Scientist: The target is the nucleoside diphosphate kinase regulator from Bradyrhizobium: MSKINRKSKAEIVLPPITVMENEARRLNTLASSSAMLFPRVAHFLAQEMERASLVADDSDLRGVVRMGSQVRYCDDKTGEVRDVVLVYPHEADIALKRVSVLTPVGAALIGLSVGQAIEFQTPGHNKRSLTVLGVSN

The starting design is an 86-residue minibinder: SEEISDETVIKILNLLRQVLYFIQINPKIYIKLDPSKKKIIIKIAKELETIDWDSEEGIEKGKKFFKKLKLSEKDVIVLVEEVAKN

A model of the two together, with the target as the first chain:
Amino acid sequence: MSKINRKSKAEIVLPPITVMENEARRLNTLASSSAMLFPRVAHFLAQEMERASLVADDSDLRGVVRMGSQVRYCDDKTGEVRDVVLVYPHEADIALKRVSVLTPVGAALIGLSVGQAIEFQTPGHNKRSLTVLGVSN
Amino acid sequence: SEEISDETVIKILNLLRQVLYFIQINPKIYIKLDPSKKKIIIKIAKELETIDWDSEEGIEKGKKFFKKLKLSEKDVIVLVEEVAKN
């Protein structure tokens, strides 16, 4: 009997994500143009956009993380609550907590709804998990 | 031998990330850079991709990496301007 890696699968939860069609198009372009310098995060972002449920650009996405959202999330490993603004890379700022979507945390956040959690890979083969606590659009 | 403040290092890290982003969306600019700048860009990109910018530990790693590069604030500003003009 083949042993399925059930413990790994039970720990890996890929929640459904929702993304506006025009943002998904921009984010796919960003991912493909970023593979030269940032191949790992570009691949992750592309995978997230591939699995996303796409909605019309005029959809009401209250409580869903979009580009420009102010996001409150919990780092599930440490219990730390953080507040960030999710931005395109040219808008990023470390001191202002403006987190680029072209980072592991940023790519993990896009399209999540309040209450959803996601586990994802970080540098050094470590896994992180975060839970979205609040979104202001 | 002036010591670069942590605040200044953070500003430089923001600028370096902007340069890398600009190069990512305009790869023909990368091709036009001289070989020494290409080497620096690749080295910087590899290190910065691994950094957790929303944690203090990740930011400290980024600051330490930058200080090991021995680039001045002026060198970074010149690189940014050169890339932006192309």
């Amino acid at each position: 009997m083949s042993k399925i890696n059930r413990k790994s699968k039970a720990e890996i939860v890929l929640p459904p994500i929702t993304v506006m069609e025009n943002e998904a198009r921009r984010l796919n372009t960003l991912a493909s143009s970023s593979a030269m310098l940032f191949p790992r995060v570009a691949h992750f972002l592309a995978q997230e956009m591939e699995r996303a449920s796409l909605v019309a650009d005029d959809s009401d996405l209250r409580g869903v993380v979009r580009m420009g959202s102010q996001v409150r999330y919990c780092d599930d490993k440490t219990g730390e609550v953080r507040d960030v603004v999710l931005v395109y890379p040219h808008e990023a700022d470390i001191a202002l907590k403006r987190v680029s979507v072209l980072t592991p945390v940023g790519a993990a956040l896009i399209g999540l709804s309040v209450g959803q959690a996601i586990e994802f890979q970080t540098p050094g083969h470590n896994k992180r998990s975060l839970t979205v606590l609040g979104v202001s659009n | 031998s002036e010591e670069i403040s942590d605040e200044t290092v953070i500003k430089i890290l923001n600028l370096l990330r902007q340069v890398l982003y600009f190069i990512q969306i305009n790869p023909k600019i990368y091709i036009k850079l001289d070989p020494s700048k290409k080497k620096i860009i690749i080295k910087i990109a590899k290190e910065l991709e691994t950094i957790d910018w929303d944690s203090e530990e990740g930011i400290e790693k980024g600051k330490k990496f930058f200080k090991k590069l021995k680039l001045s604030e002026k060198d970074v500003i010149v690189l940014v301007e050169e890339v932006a003009k192309n």

How does it sit on the target?

Colleague: Binder L20, I23, Q24, I41 and A45, from helices 1 and 3, gather around a hydrophobic patch at target L37 and F38. Binder I10, N14, W53 and I59 surround target I94, while binder Q18 and Y21 meet target P89 and H90. In the loop after helix 3, binder D52 and D54 form salt bridges with target R128 and R82, respectively. Every structure and outcome here reflects a computed picture of the interface, not a laboratory measurement.

Scientist: The first mutant is I51H, at a binder loop position with no consistent target contact. What happens?

Colleague: Predicted affinity decreases sharply, and the binder cannot be placed reliably. The contacts don't explain this, though isoleucine may support the loop's shape in a way the more polar histidine cannot.

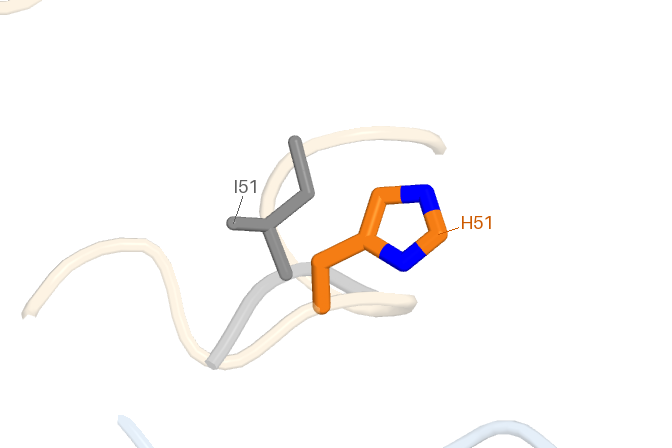
Binder change I51H, with the old side chain gray and the new one orange; target residues, blue in close-ups, are too distant to appear here. In every panel, a dashed line is a polar contact in that particular model; the description keeps to bonds found in a majority of the models.

Scientist: What about E49D with I51V? E49, in helix 3, rests against target F38 and R40 and hydrogen-bonds to the backbone of R40 and V41.

Colleague: The pair is predicted to destabilize the complex greatly, leaving no dependable binding arrangement. Aspartate is a carbon shorter and may not reach that backbone, but position 51 could also be responsible.

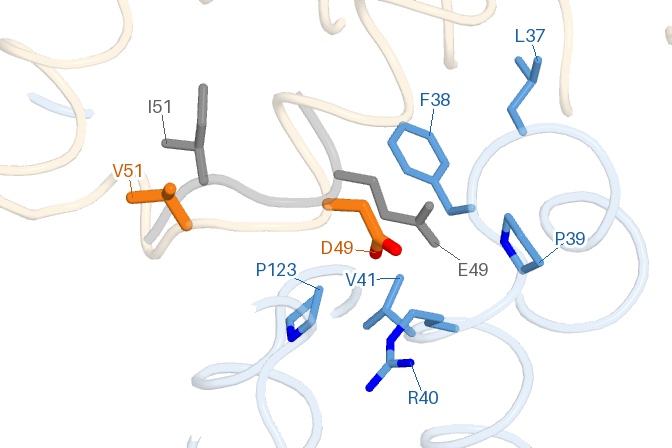
Binder changes E49D and I51V, with target F38, R40, V41 and P123.

Scientist: Binder Q24, in helix 1, hydrogen-bonds to target S34 and touches L37 and F38. How does Q24H fare?

Colleague: There is a large decrease in predicted affinity, and the binder's position becomes uncertain. A rigid ring may fit poorly where the flexible glutamine lies along the target.

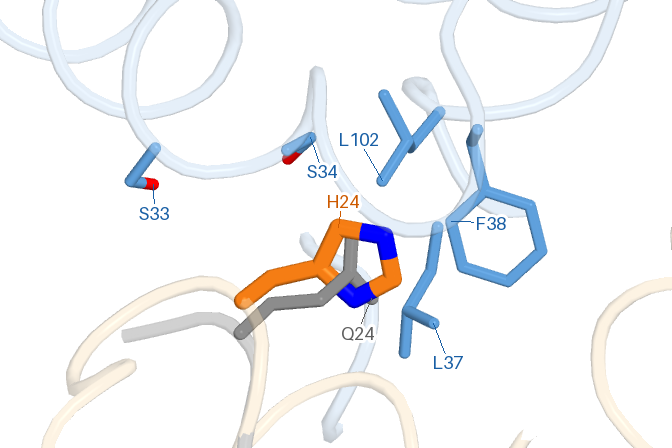
Binder change Q24H, with target S34, L37 and F38.

Scientist: Take R17T with Q18R, both in helix 1. R17 only grazes target A92, I94, S100 and T103, while Q18 hydrogen-bonds to the target backbone at P89, H90 and A92.

Colleague: Predicted affinity increases, so this mutant becomes the parent sequence, on which further changes are made. Binder R18 bonds to the backbone of target H90 and A92, and T17 makes no lasting contact. Binder W53 gains target T103, while binder Q24 loses its hydrogen bond to target S34. Arginine suits exposed backbone carbonyls, but either change could account for the gain.

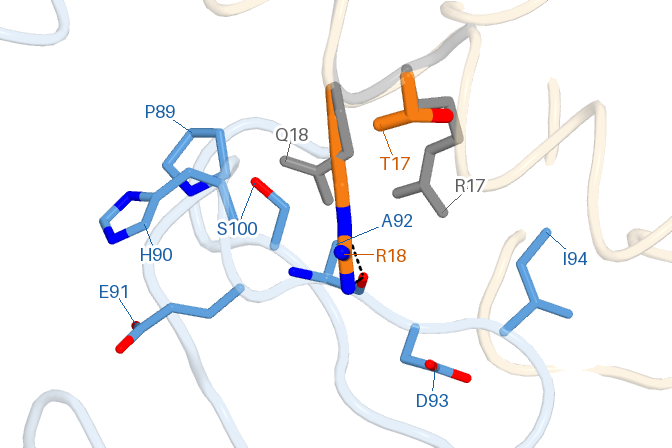
Binder changes Q18R and R17T, with target P89, H90, A92 and I94.

Scientist: And Q24Y with S55E? Q24 now lies against target S34, M36 and L37, and the loop residue S55 skims target R82.

Colleague: Together they are predicted to destabilize the complex severely, with no trustworthy placement. As with histidine, a ring at 24 may be hard to accommodate, although the added negative charge at 55 could contribute.

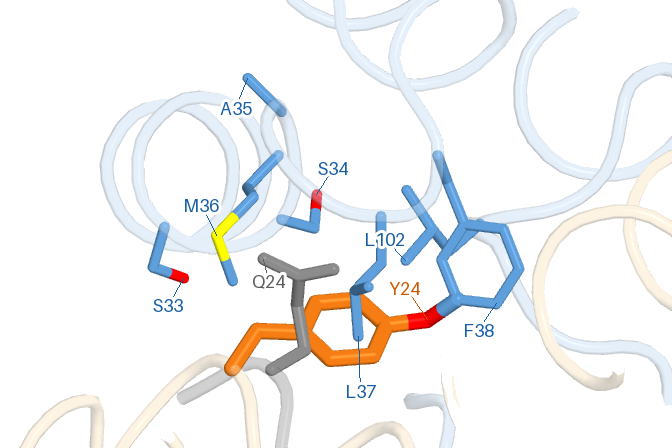
Binder change Q24Y, with target S34, M36, L37 and F38.

Scientist: In the binder loop, W53 leans on target I94 and T103. What does W53F do?

Colleague: Predicted affinity decreases. Phenylalanine keeps target I94 but misses T103, and binder R18 loses its bond to the target H90 backbone. The larger tryptophan ring probably spans this surface better.

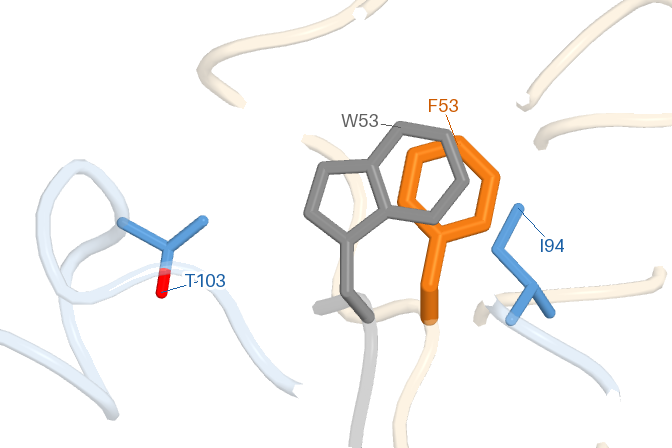
Binder change W53F, with target I94 and T103.

Scientist: Binder L20, in helix 1, sits against target L37 and F38. What about L20F?

Colleague: It is predicted to destabilize the complex. The ring keeps both partners and some contacts appear elsewhere, but binder N14 loses its hold on target D93 and I94. The extra bulk may shift how helix 1 sits.

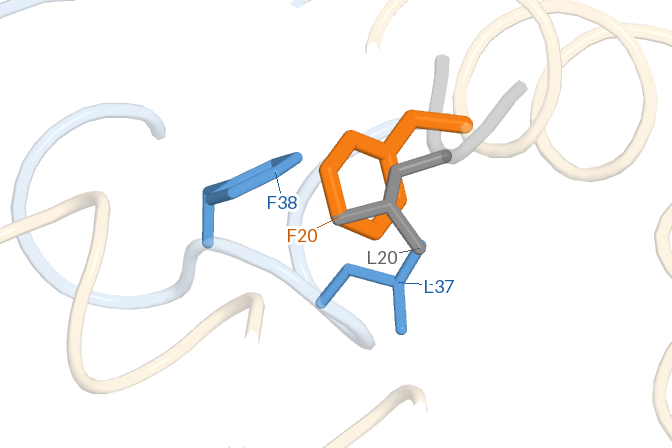
Binder change L20F, with target L37 and F38.

Scientist: Consider I25S with T50Y. I25, in helix 1, brushes target S33, and T50, in helix 3, touches target P123.

Colleague: Predicted affinity is essentially unchanged, and the parent sequence stays. Binder Y50 keeps target P123 and adds packing and a hydrogen bond with R40, while binder S25 has no regular partner. Binder L13 loses target I94 and binder W53 loses target T103, so gains and losses may cancel.

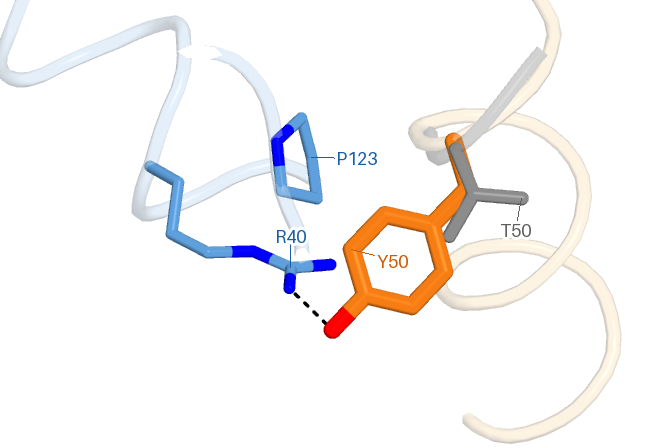
Binder change T50Y, with target R40 and P123.

Scientist: What of I10K with D54I? I10, in helix 1, touches target I94. D54 hydrogen-bonds to target Y73, lies against V105 and forms salt bridges with R82 and R128.

Colleague: Predicted affinity decreases steeply. Binder K10 still touches target I94, but I54 merely rests on target R82 and V99. Losing a carboxylate between the target's arginines is a plausible cause, though the lysine's effect cannot be separated out.

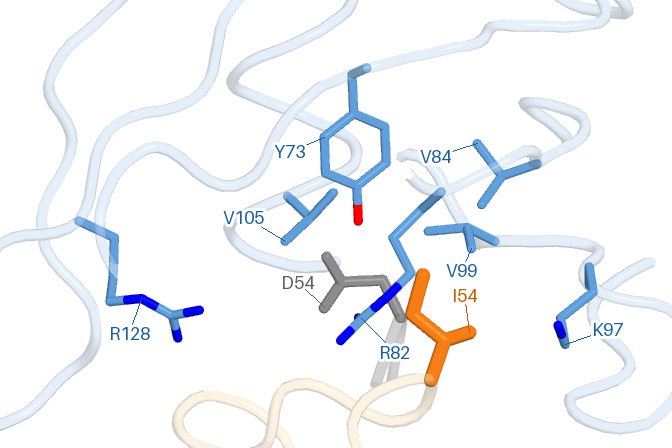
Binder change D54I, with target Y73, R82, V99 and R128.

Scientist: Binder Y30, in helix 2, contacts target M36. How does Y30H turn out?

Colleague: It is predicted to destabilize the complex strongly, and no convincing arrangement emerges. Methionine packs well against aromatic rings, and the smaller, more polar histidine may be a poor substitute for tyrosine.

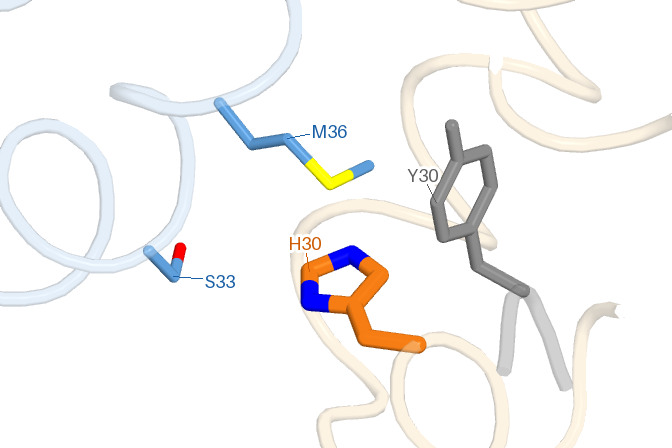
Binder change Y30H, with target S33 and M36.

Scientist: And N14W with S55R? N14, in helix 1, touches target D93 and I94 and hydrogen-bonds to the I94 backbone. S55 has only a glancing contact with target R82.

Colleague: Predicted affinity decreases. Binder W14 retains only target D93. Binder R55 pairs with target D75 but sits near the like-charged R128, and binder D54 loses its salt bridge to target R82. Either the missing backbone bond or the disturbed charges could be responsible.

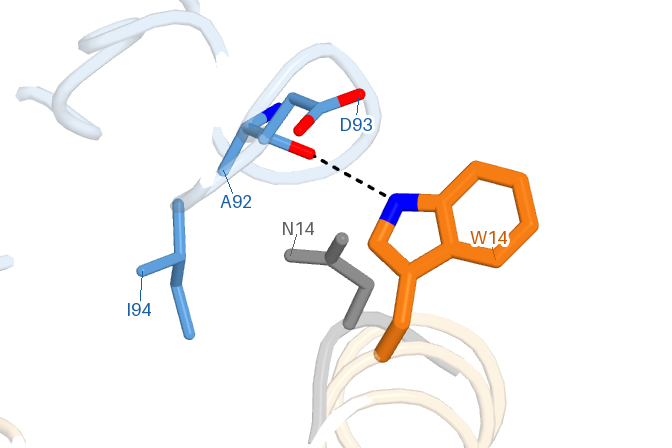
Binder change N14W, with target A92, D93 and I94.

Scientist: Suppose I25V comes with D54F. I25 grazes target S33, and D54 engages target Y73, R82, V105 and R128.

Colleague: That mutant is predicted to destabilize the complex. Binder V25 still grazes target S33. Binder F54 lies on target V84, K97 and V99 and makes a backbone hydrogen bond with R82. Hydrophobic packing apparently fails to replace the salt bridges, though the valine may play a part.

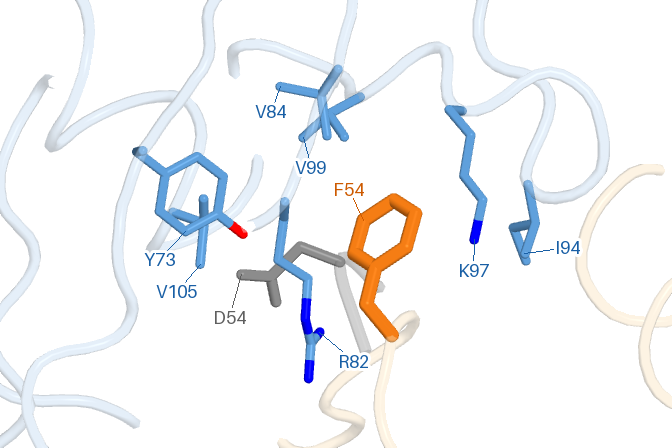
Binder change D54F, with target R82, V84, K97 and V99.

Scientist: Binder T17, in helix 1, has no persistent target partner. What does T17Q do?

Colleague: Predicted affinity increases, and this becomes the parent sequence. Glutamine only brushes target P89, A92 and S100. Binder E49 gains target P123, while binder R18 loses its bond to target A92. These contacts explain little; glutamine may simply suit a helix better than the beta-branched threonine.

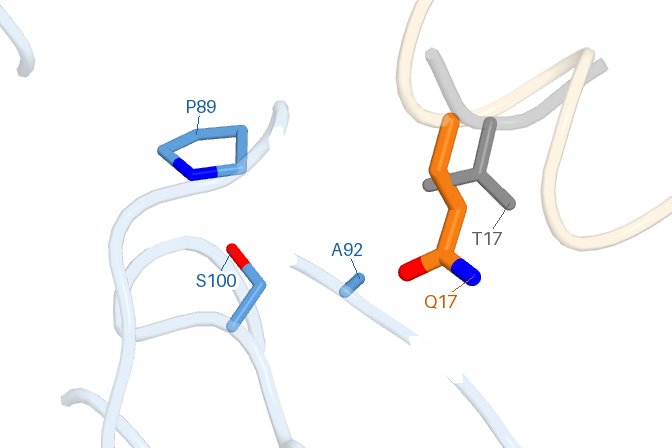
Binder change T17Q, with target P89, A92 and S100.

Scientist: How does L20F behave in this parent sequence, where L20 still meets target L37 and F38?

Colleague: Here predicted affinity decreases greatly. Phenylalanine again keeps those partners, but binder R18 loses its bond to target H90, and binder Y21 loses target L30 and P89. In both backgrounds, the ring seems to disturb other parts of helix 1.

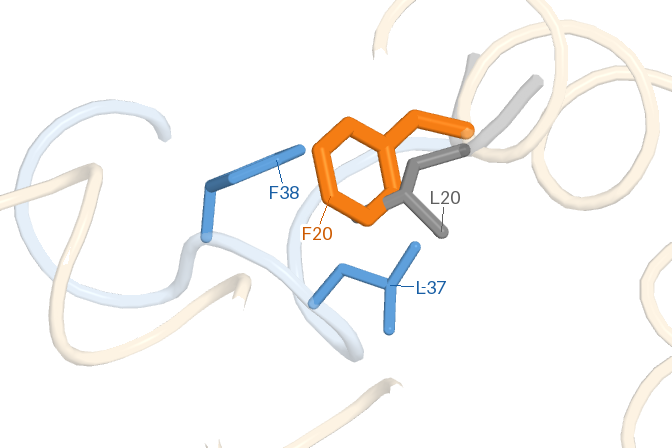
Binder change L20F, beside target L37 and F38.

Scientist: What about A45L with D54E? A45, in helix 3, faces target L37 and F38, and D54 still bonds to target Y73, R82 and R128.

Colleague: They are predicted to destabilize the complex severely, leaving the binder's placement unresolved. Leucine may crowd the hydrophobic patch, or glutamate may carry its charge too far out. This mutant cannot distinguish the two.

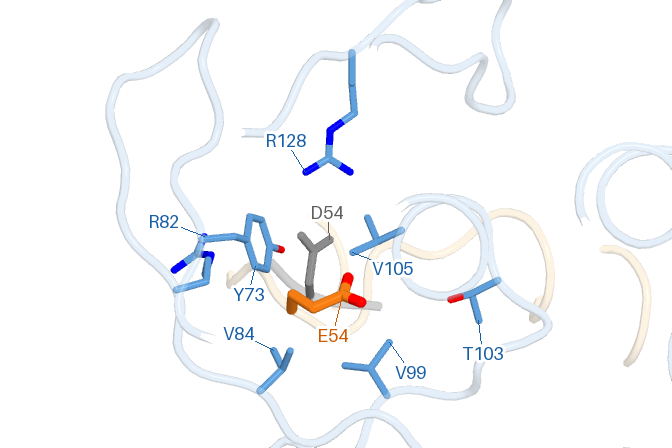
Binder change D54E, with target Y73, R82, V105 and R128.

Scientist: Take R18Q with Y21W, both in helix 1. R18 touches target H90 and bonds to its backbone, and Y21 contacts target L30, P89 and H90.

Colleague: A large decrease in predicted affinity follows. Binder Q18 only skims target H90 and A92, and binder W21 keeps just target P89. The pair appears to loosen the hold around target H90, though neither change is isolated.

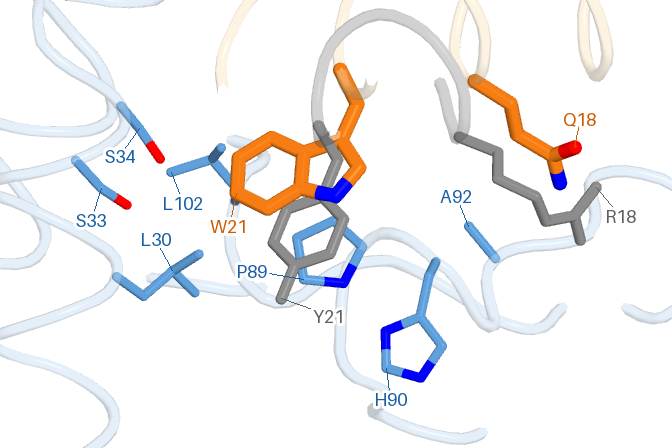
Binder changes Y21W and R18Q, with target L30, P89, H90 and A92.

Scientist: What does D54Q do alone, replacing the aspartate that bonds to target Y73, R82 and R128?

Colleague: Predicted affinity decreases. Glutamine lies against target R82, V84 and V99 and makes a backbone hydrogen bond with R82, but the salt bridges and the Y73 bond are gone. This suggests that aspartate's charge, perhaps along with its short reach, matters here.

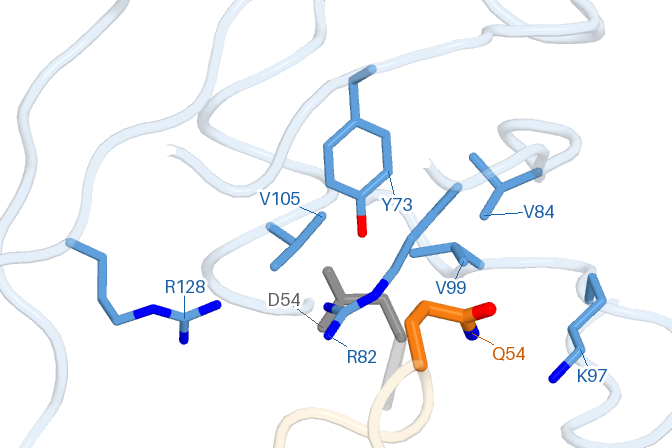
Binder change D54Q, with target Y73, R82, V84, V99 and R128.

Scientist: And A45S, at the binder alanine facing target L37 and F38?

Colleague: Predicted affinity holds about level, so the parent sequence keeps alanine. Serine preserves both contacts and adds a hydrogen bond to the target L37 backbone. It seems small enough to fit, while the bond may only repay the cost of burying a hydroxyl.

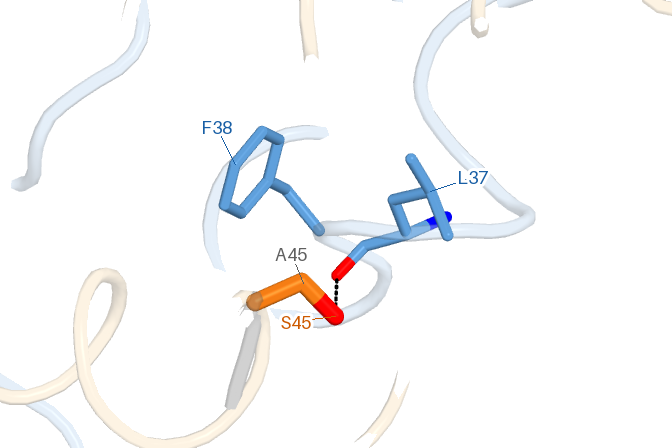
Binder change A45S, with target L37 and F38.

Scientist: What about L48F with S55T? L48, in helix 3, just reaches target F38, and S55 grazes target R82.

Colleague: The pair is predicted to stabilize the complex and is carried forward. Binder F48 now packs against target F38, and binder T55 against target R82. Binder D52 gains a hydrogen bond to target T122, while binder D54 trades its salt bridge with target R82 for a backbone hydrogen bond. Both larger side chains may fill loose spots, but neither can take sole credit.

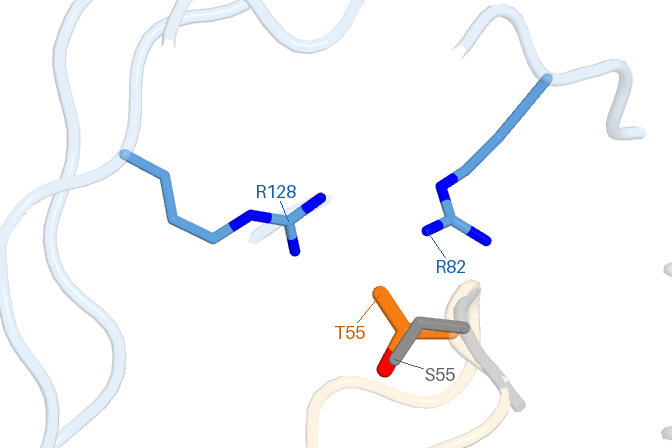
Binder change S55T, with target R82 and R128.

Scientist: Which design is best overall?

Colleague: The one carrying R17Q, Q18R, L48F and S55T relative to the start. Its predicted affinity is far higher, and its interface is modelled with confidence. Its sequence is: SEEISDETVIKILNLLQRVLYFIQINPKIYIKLDPSKKKIIIKIAKEFETIDWDTEEGIEKGKKFFKKLKLSEKDVIVLVEEVAKN

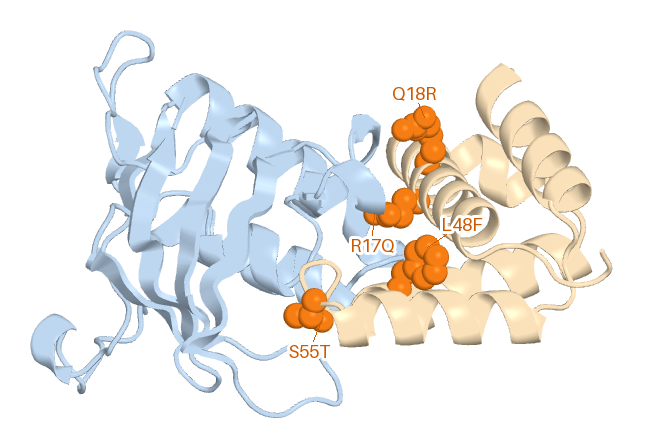
The whole final complex, with the target pale blue, the binder pale orange and side chains that differ from the start as orange spheres.

Scientist: So what does this target want from a binder?

Colleague: Around target M36, L37 and F38, the predictions favor closely fitted packing: binder leucine at 20, glutamine at 24, tyrosine at 30 and a small alanine or serine at 45. Phenylalanine at 48 is favored in combination with threonine at 55.

Along target P89 to I94, they favor binder N14 and R18 as backbone hydrogen-bond partners, Y21 and W53 as aromatic surfaces, and glutamine over threonine at 17. The target's arginines suit acidic binder residues, with E49 at target R40, and D52 and D54 at target R128. The evidence for binder positions 14, 18, 21 and 49 comes from paired changes, and that for 52 from contacts alone.

The predictions disfavor rings at binder positions 20 and 24, histidine at 30 or 51, a smaller ring at 53, and replacing the aspartate at 54.